# Reviewing a minibinder against a Thermosulfurimonas GGDEF domain

A loop tryptophan is the most distinctive residue of this site on a GGDEF domain-containing protein from Thermosulfurimonas. Around it lie hydrophobic helix and strand residues, bordered by charged side chains. All structures and binding outcomes here come from computational prediction, not from experiment.

Target sequence: MLKDPLTNFWNLRGLQRIFDHVIKKYIYSEDYLLLTFYVLLPGDKQFKPFINSILRACAHFLRGLFSPKDFFTRPQEKTFAIICVGRAIQEIQELIERLKGKSFPCRIGHHRLSIRYLVGGTNILGADSLPLVLERALSAAQKGTFIRV

Starting binder, 76 residues: MPSVDSRPYRMFRRIMYFINKYDSDEDREGEAGFSEESKERVRRVLEEMMEEVKGFPKADYEFFSDIIEEGLEMLR

Modelled complex:
């Protein structure tokens, strides 16, 4: 299975397949940038039953921010990774600046939550492994920035 | 060096865009979801793409078919 059934985003295995067969192969001919969104789930145990709804709301939010030509993935429980295709680094840097410090809405029954996240990104080098790219992008998300290597 | 104008890359982008567009449209439908009639139309397109990818080198075909099969599985 290559897709996450909760969100229909590609799972870690699906992302690895796309990375190995497409991204690495075309890295010198196409512009690929990876953005991570790390969801800051509420710590209060009362929201534990709604975690899946929150993650689905995140997926919905991300589909509204990006194009169907991009690759939508959820490699880890709280980590969403969007592979942006054909966009310049400066464009993505500006997007990160607009998104950092923001939240997305999530409605659960009569409750209306604002869910926070960390956002960051990185370019991808031909020698990168997927774990290294994801680690670099998550590090970037901690700072709300784009790491250019 | 592989080119973004190559037949395999263009085919991958068609397959991925179609699956992503369907996923995005289904998400927009929310709890109502797609009708069985709409799902059948999507299934037919994916099956046509599956036939079309048979014309590619084996390694490309194997990768494309895995992606298309995942799309077909999500329609269940």
């Amino acid at each position: 299975m290559l897709k996450d059934p909760l969100t229909n985003f590609w799972n870690l295995r699906g992302l690895q397949r796309i990375f190995d067969h497409v991204i690495k192969k075309y890295i010198y001919s196409e512009d690929y940038l990876l953005l991570t969104f790390y969801v800051l789930l509420p710590g209060d145990k009362q929201f534990k039953p709604f975690i899946n709804s929150i993650l689905r709301a995140c997926a919905h939010f991300l589909r509204g921010l990006f194009s169907p030509k991009d690759f939508f993935t959820r490699p880890q429980e709280k980590t969403f990774a969007i592979i942006c295709v054909g966009r310049a680094i400066q464009e993505i840097q500006e997007l990160i600046e607009r998104l950092k410090g923001k939240s997305f809405p999530c409605r659960i029954g009569h409750h209306r939550l604002s869910i926070r996240y960390l956002v960051g990104g990185t370019n991808i080098l031909g020698a990168d492994s997927l774990p290294l790219v994801l680690e670099r992008a998550l590090s970037a998300a901690q700072k709300g920035t784009f790491i250019r290597v | 060096m592989p080119s973004v104008d190559s037949r395999p890359y263009r085919m991958f982008r068609r397959i991925m865009y179609f699956i992503n567009k369907y996923d995005s449209d289904e998400d927009r439908e929310g709890e109502a979801g797609f009708s069985e009639e709409s799902k059948e139309r999507v299934r037919r397109v994916l099956e046509e793409m599956m036939e079309e990818v048979k014309g590619f080198p084996k390694a490309d075909y194997e990768f494309f078919s895995d992606i298309i099969e995942e799309g077909l599985e999500m329609l269940r």

The binder meets the target mainly through helices 1 and 3. Each step mutates the reference, the best binder so far, and is compared with it.

## 1. P2G and M16I

The binder's N-terminal Pro2 rests on target Lys25 and Tyr26, while Met16 in helix 1 contacts target Trp10, Ile18 and Phe71. The pair is predicted to be neutral and is not kept. Gly2 only grazes the target, but Ile16 retains Trp10 and Phe71, and binder Phe12 picks up Ile18, perhaps compensating.

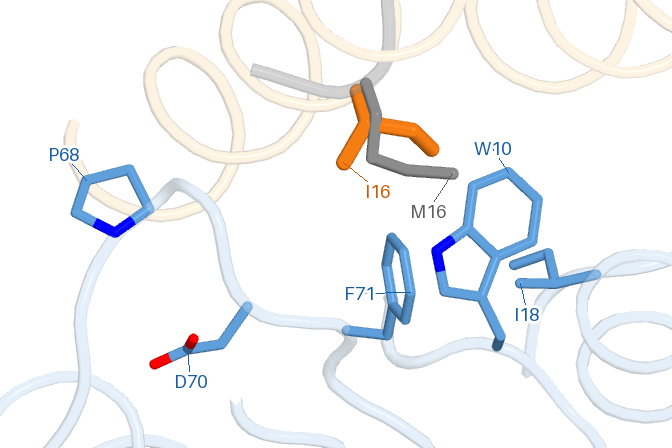
M16I beside target Trp10, Ile18 and Phe71, with the old side chain gray, the new one orange and target residues blue. Dashes in these pictures mark polar contacts in a single prediction; the description keeps to bonds found in a majority of the models.

## 2. I19V, D27S and E70Q

Binder Ile19 grazes target Lys3, and Asp27 hydrogen-bonds to target His60 and lies against Arg63. Glu70 in helix 3 covers target Met1, Leu2 and Trp10 and hydrogen-bonds to the Leu2 and Lys3 backbone. The variant ranks far lower. Ser27 keeps His60 but loses Arg63, and Gln70 retains only Leu2. Removing acids near basic target residues may contribute, though no mutation is isolated.

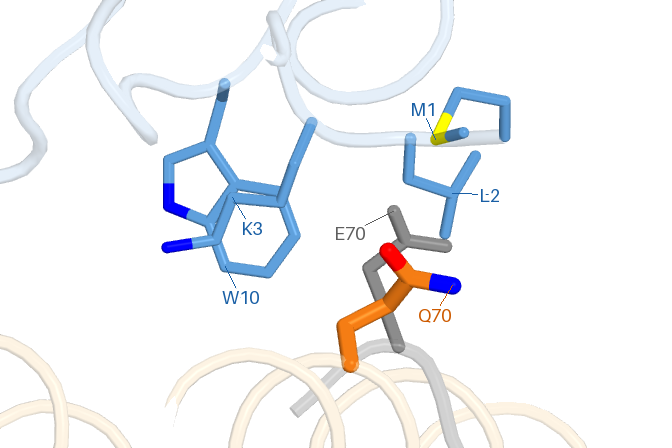
E70Q with target Met1, Leu2, Lys3 and Trp10.

## 3. D27E and F63Y

Binder Asp27 faces target His60 and Arg63, and Phe63 in helix 3 lies on the target helix at Arg17, Ile18, His21 and Val22. These conservative changes are predicted to be strongly deleterious, and the binder cannot be placed reliably. The added hydroxyl may suit the hydrophobic patch poorly, or the longer acid may overshoot His60.

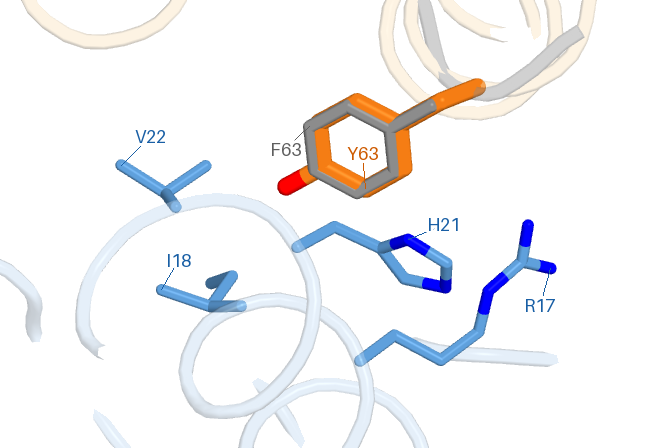
F63Y with target Arg17, Ile18, His21 and Val22.

## 4. F12L, F63N and E70I

Binder Phe12 in helix 1 touches target Val22 and Phe71, Phe63 covers the neighboring helix patch, and Glu70 meets the target's N-terminus. The combination ranks much lower, with no dependable docking. Losing both aromatic rings plausibly strips the interface of its hydrophobic center.

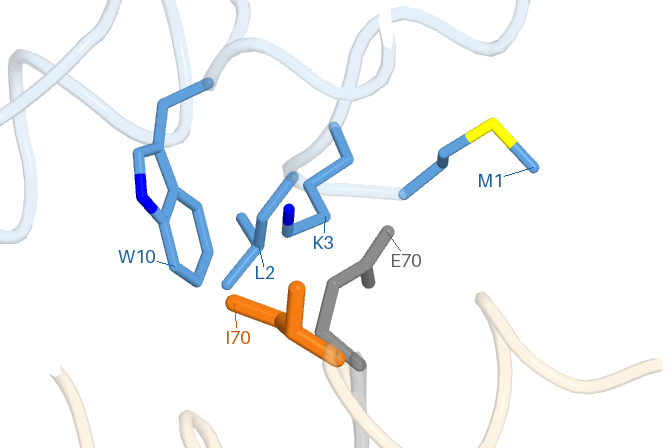
E70I near target Met1, Leu2, Lys3 and Trp10, with the variant laid onto the earlier design's pose.

## 5. D25E and E26L

Both positions lie in binder helix 1, where Asp25 has no consistent target partner and Glu26 brushes target Asn8. This variant ranks higher and becomes the reference. The new side chains engage no further, although binder Asn20 gains target Phe72 and binder Lys21 gains Pro68. Glutamate and leucine favor helices and may steady this segment, but direct contacts do not explain the gain.

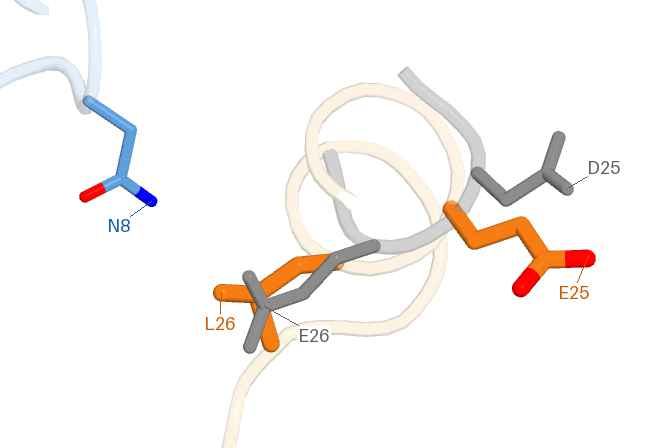
E26L and D25E with target Asn8.

## 6. P2M and I19F

Binder Pro2 sits on target Lys25 and Tyr26, and Ile19 just reaches target Lys3 and Trp10. The prediction is deleterious. Met2 preserves the proline's contacts, and Phe19 settles on Trp10. However, binder Met16 loses target Ile18, Tyr17 loses Lys69 and Asp27 loses its packing on His60, suggesting that the larger ring shifts helix 1.

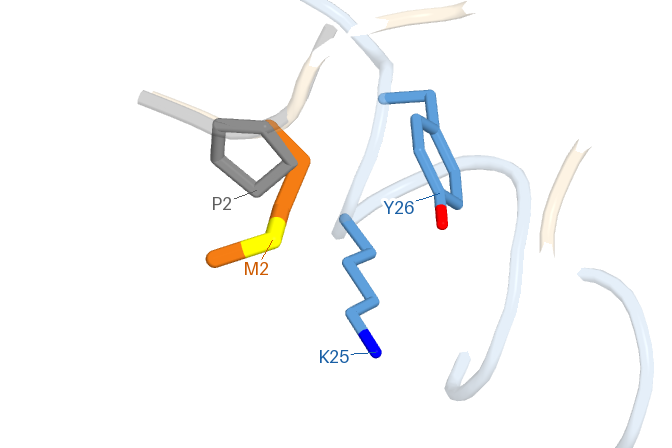
P2M with target Lys25 and Tyr26.

## 7. S3T and E70A

Binder Ser3 skims target Tyr26 and Ser29, while Glu70 lies across target Trp10 and the N-terminus, bonding to its backbone. The ranking holds about level, and the reference stays. Thr3 has no steady partner, and Ala70 gives up the hydrogen bonds while still touching Lys3 and Trp10. Those bonds therefore appear dispensable.

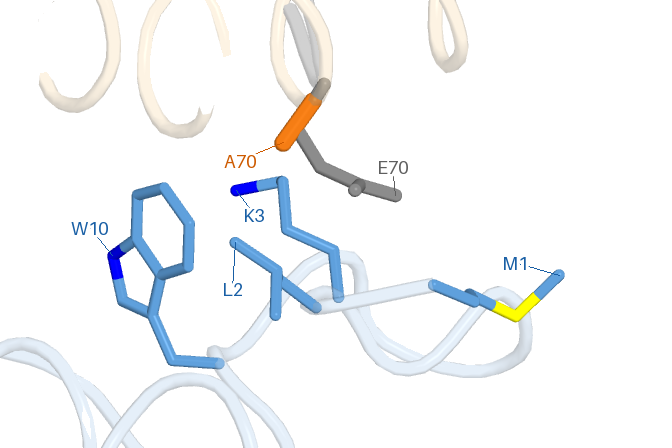
E70A with target Met1, Leu2, Lys3 and Trp10.

## 8. Y17W, F63H and E70R

Binder Tyr17 leans on the target loop at Pro68 and Lys69, Phe63 on Ile18 and its helix neighbors, and Glu70 on the N-terminus. Together the mutations rank far lower, leaving the binding mode uncertain. Histidine offers less hydrophobic surface than phenylalanine, arginine brings positive charge near target Lys3, and tryptophan may crowd the loop. Any could contribute.

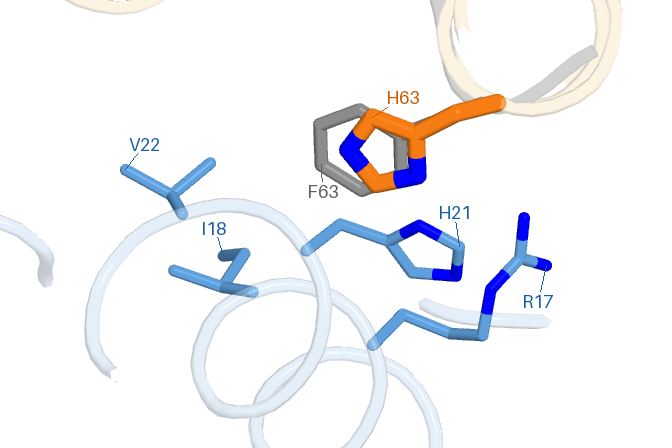
F63H near target Arg17, Ile18, His21 and Val22, with the variant laid onto the earlier design's pose.

## 9. S6Q, Y9E and D66Y

Binder Ser6 hydrogen-bonds to target Tyr26. Tyr9 packs against target Val22 and Tyr26 and hydrogen-bonds to Glu30 and Tyr32, while Asp66 forms a salt bridge with target Arg17. The set is predicted to be strongly deleterious, and no trustworthy complex emerges. Glu9 would replace a ring with a charge beside the target's acidic Glu30, and Tyr66 cannot form the salt bridge.

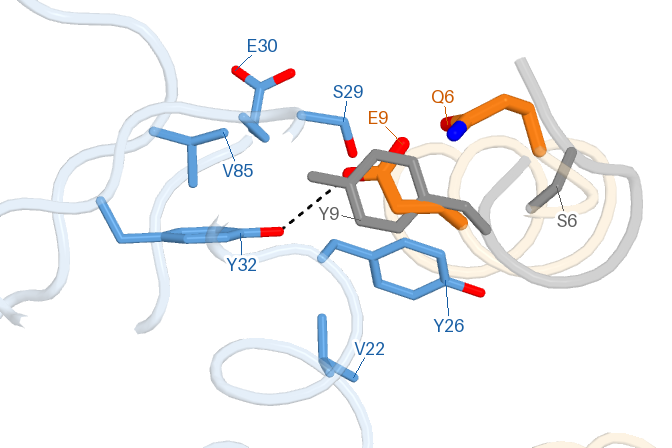
Y9E and S6Q with target Val22, Tyr26, Glu30 and Tyr32.

## 10. F12I and S24Y

Binder Phe12 spans target Val22 and Phe71, whereas Ser24 only brushes target Arg63. The result ranks well below the reference. Tyr24 now packs against Arg63, but Ile12 loses Phe71, and other helix 1 contacts disappear. A branched side chain probably lacks the ring's reach, although the bulky tyrosine may share responsibility.

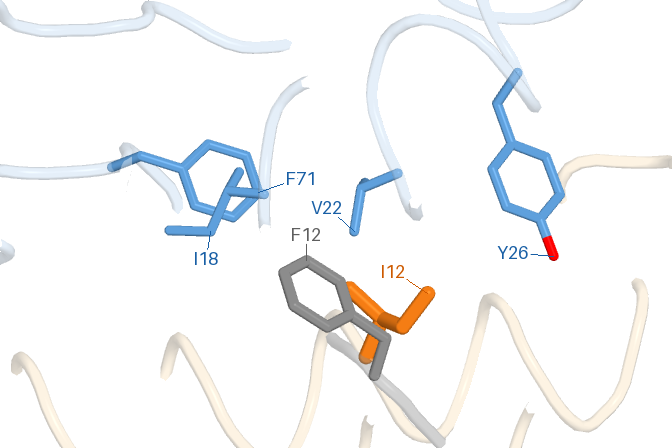
F12I with target Ile18, Val22, Tyr26 and Phe71.

## 11. S6D, Y9E and F12W

Binder Ser6 and Tyr9 both meet target Tyr26, and Tyr9 and Phe12 share target Val22. A large drop in rank follows, and the binder finds no reliable position. Additional acids near target Glu30 may be repelled. Because Tyr9 changes too, this step cannot show whether tryptophan alone would fit at position 12.

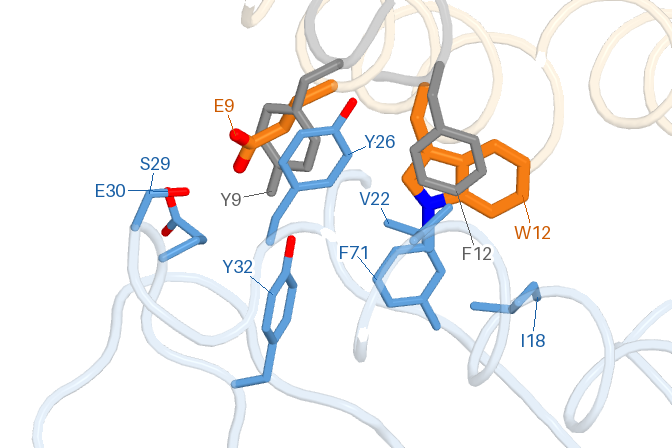
Y9E and F12W with target Val22, Tyr26, Glu30 and Phe71.

## 12. F12L, K21I and F63D

Binder Phe12 and Phe63 converge on target Val22, while Lys21 touches target Pro68. These mutations are predicted to be strongly deleterious. Ile21 keeps Pro68, but Leu12 loses Phe71. Asp63 hydrogen-bonds to target His21 and pairs with Lys25 while abandoning Arg17, Ile18 and Val22. The new polar contacts apparently cannot replace the aromatic packing.

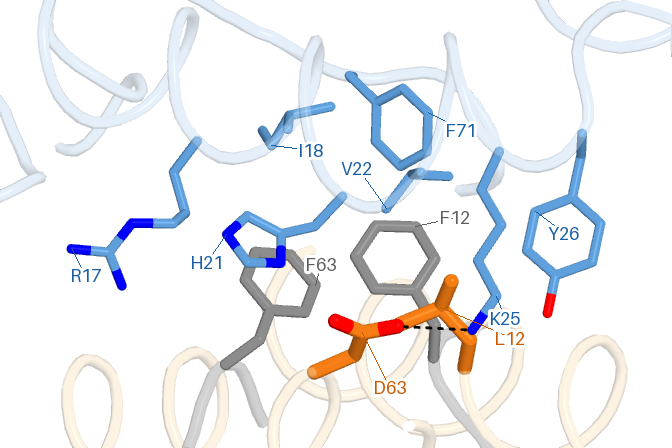
F63D and F12L with target Ile18, His21, Val22, Lys25 and Phe71.

## 13. R13Y and N20D

Binder Arg13 forms a salt bridge with target Glu30, bonds to the Lys69 backbone and touches Val85. Asn20 hydrogen-bonds to the backbone of target Pro68 and Asp70. The variant ranks far lower, and its placement is unresolved. Aspartate lacks asparagine's side-chain hydrogen-bond donor and adds negative charge near Asp70, a likely penalty, though Tyr13 may also fit poorly.

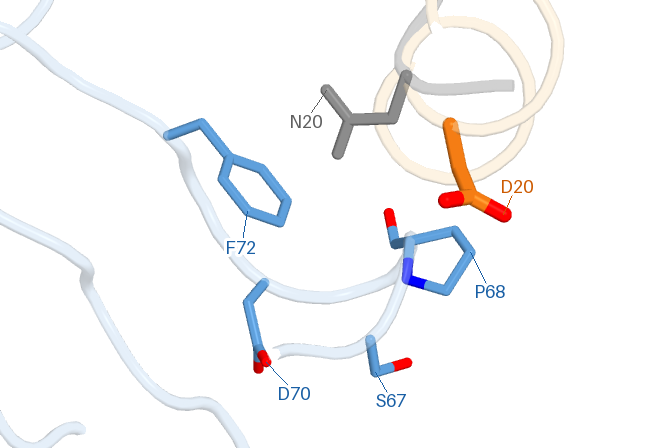
N20D near target Ser67, Pro68, Asp70 and Phe72, with the variant laid onto the earlier design's pose.

## 14. F12L, E62D and E70R

Binder Phe12 bridges target Val22 and Phe71, Glu62 grazes target Arg17, and Glu70 covers Trp10 and the N-terminus. The predicted effect is strongly deleterious. Leu12 again misses Phe71, Asp62 has no steady partner, and Arg70 touches only Leu2. Lost packing on both target aromatics is a plausible cause.

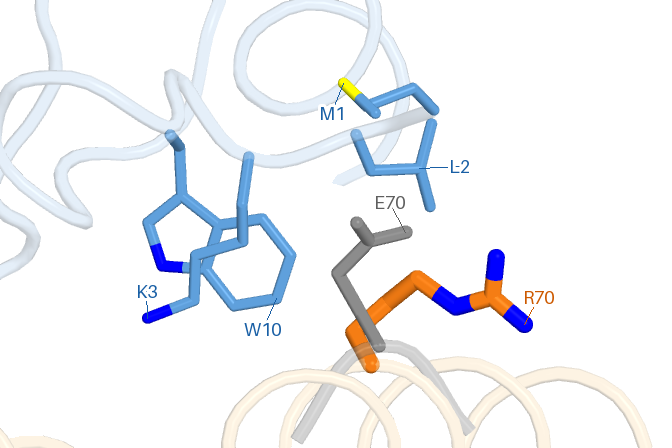
E70R with target Met1, Leu2, Lys3 and Trp10.

## 15. R13M, F34I and E70A

Binder Arg13 pairs with target Glu30, loop residue Phe34 has no regular target contact, and Glu70 bonds to the target's N-terminal backbone. The combination is predicted to be beneficial and becomes the reference. Met13 trades the salt bridge for packing on target Lys69 and Phe71, and binder Phe12 gains Ile18. Ala70 touches Lys3 and Trp10, while Ile34 stays clear of the target. Since E70A was part of a neutral pair in step 7, added hydrophobic contact from Met13 is an attractive but unisolated explanation.

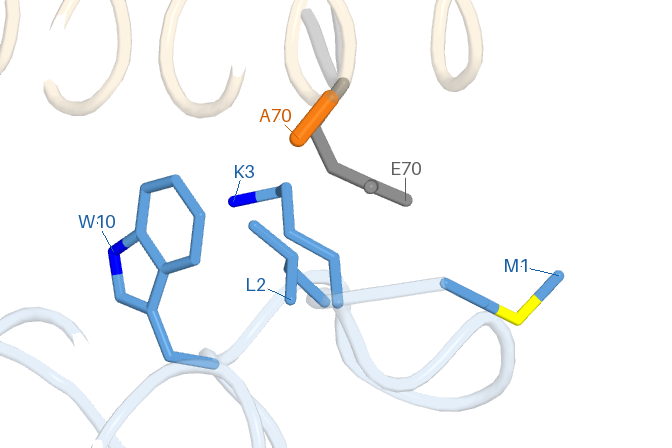
E70A shown against target Met1, Leu2, Lys3 and Trp10.

## 16. S3T and M16I

Binder Ser3 now has no stable target contact, and Met16 lies on target Trp10 and Phe71. The pair is predicted to be neutral, so the reference stands. Thr3 remains unengaged, and Ile16 keeps both aromatic partners, suggesting that either hydrophobic side chain serves.

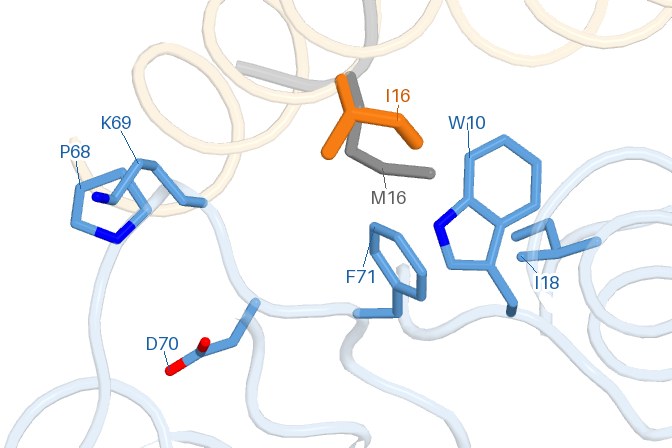
M16I with target Trp10, Ile18, Lys69 and Phe71.

## 17. M1H and M16I

Binder Met1 brushes target Tyr28, and Met16 touches target Trp10 and Phe71. The rank is essentially unchanged, and neither mutation is kept. His1 packs against Tyr28 without evident benefit, perhaps because the terminus is flexible, while Ile16 again preserves the methionine's contacts.

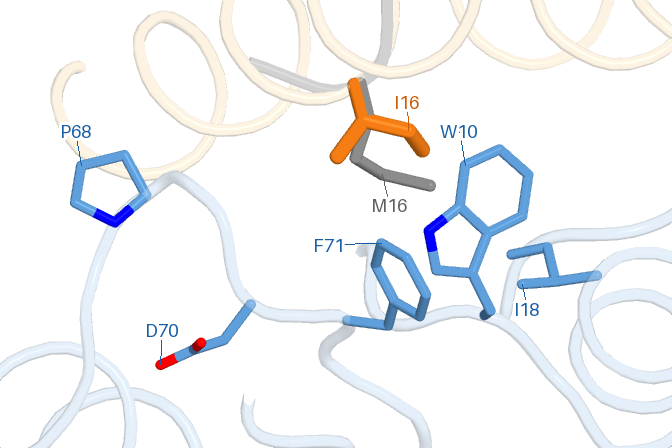
M16I among target Trp10, Ile18, Pro68 and Phe71.

## The final design and what the target wants

The best design comes from step 15 and carries R13M, D25E, E26L, F34I and E70A. It ranks higher than the start, and its interface is predicted with confidence.

Final sequence: MPSVDSRPYRMFMRIMYFINKYDSELDREGEAGISEESKERVRRVLEEMMEEVKGFPKADYEFFSDIIEAGLEMLR

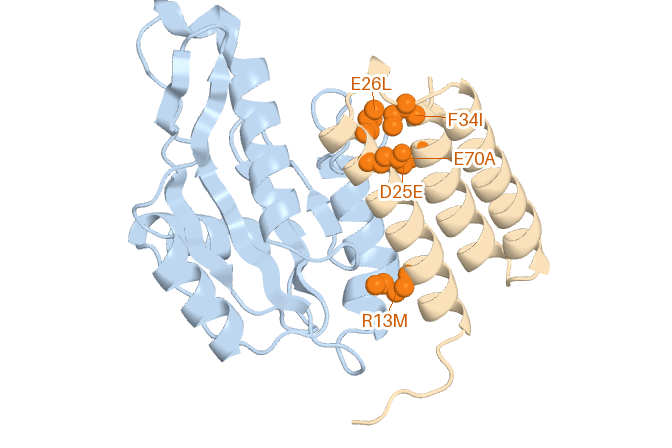
The whole final complex, with the target pale blue, the binder pale orange and side chains that differ from the start as orange spheres.

The predictions favor an aromatic core. Binder Phe63 covers target Ile18, His21 and Val22, Phe12 reaches from Val22 to Phe71, and Tyr9 combines packing with hydrogen bonds to Glu30 and Tyr32. Every variant replacing one of these ranks far lower, though always alongside other mutations.

Around that core, the predictions favor nonpolar side chains: methionine at binder position 13 against target Phe71, and methionine or isoleucine at 16 against Trp10 and Phe71. Alanine suffices at 70, and helix-forming residues appear helpful at 25 and 26. At the rim, the best design keeps Asn20 bonded to the target's Pro68 and Asp70 backbone. Its aspartates at 23, 27, 60 and 66 face target Lys3, His60, Arg63, Lys25 and Arg17.

The predictions argue against smaller or more polar core residues, an acid at binder position 9 or 20, arginine at 70 and extra bulk at 19, although each warning rests on combined mutations.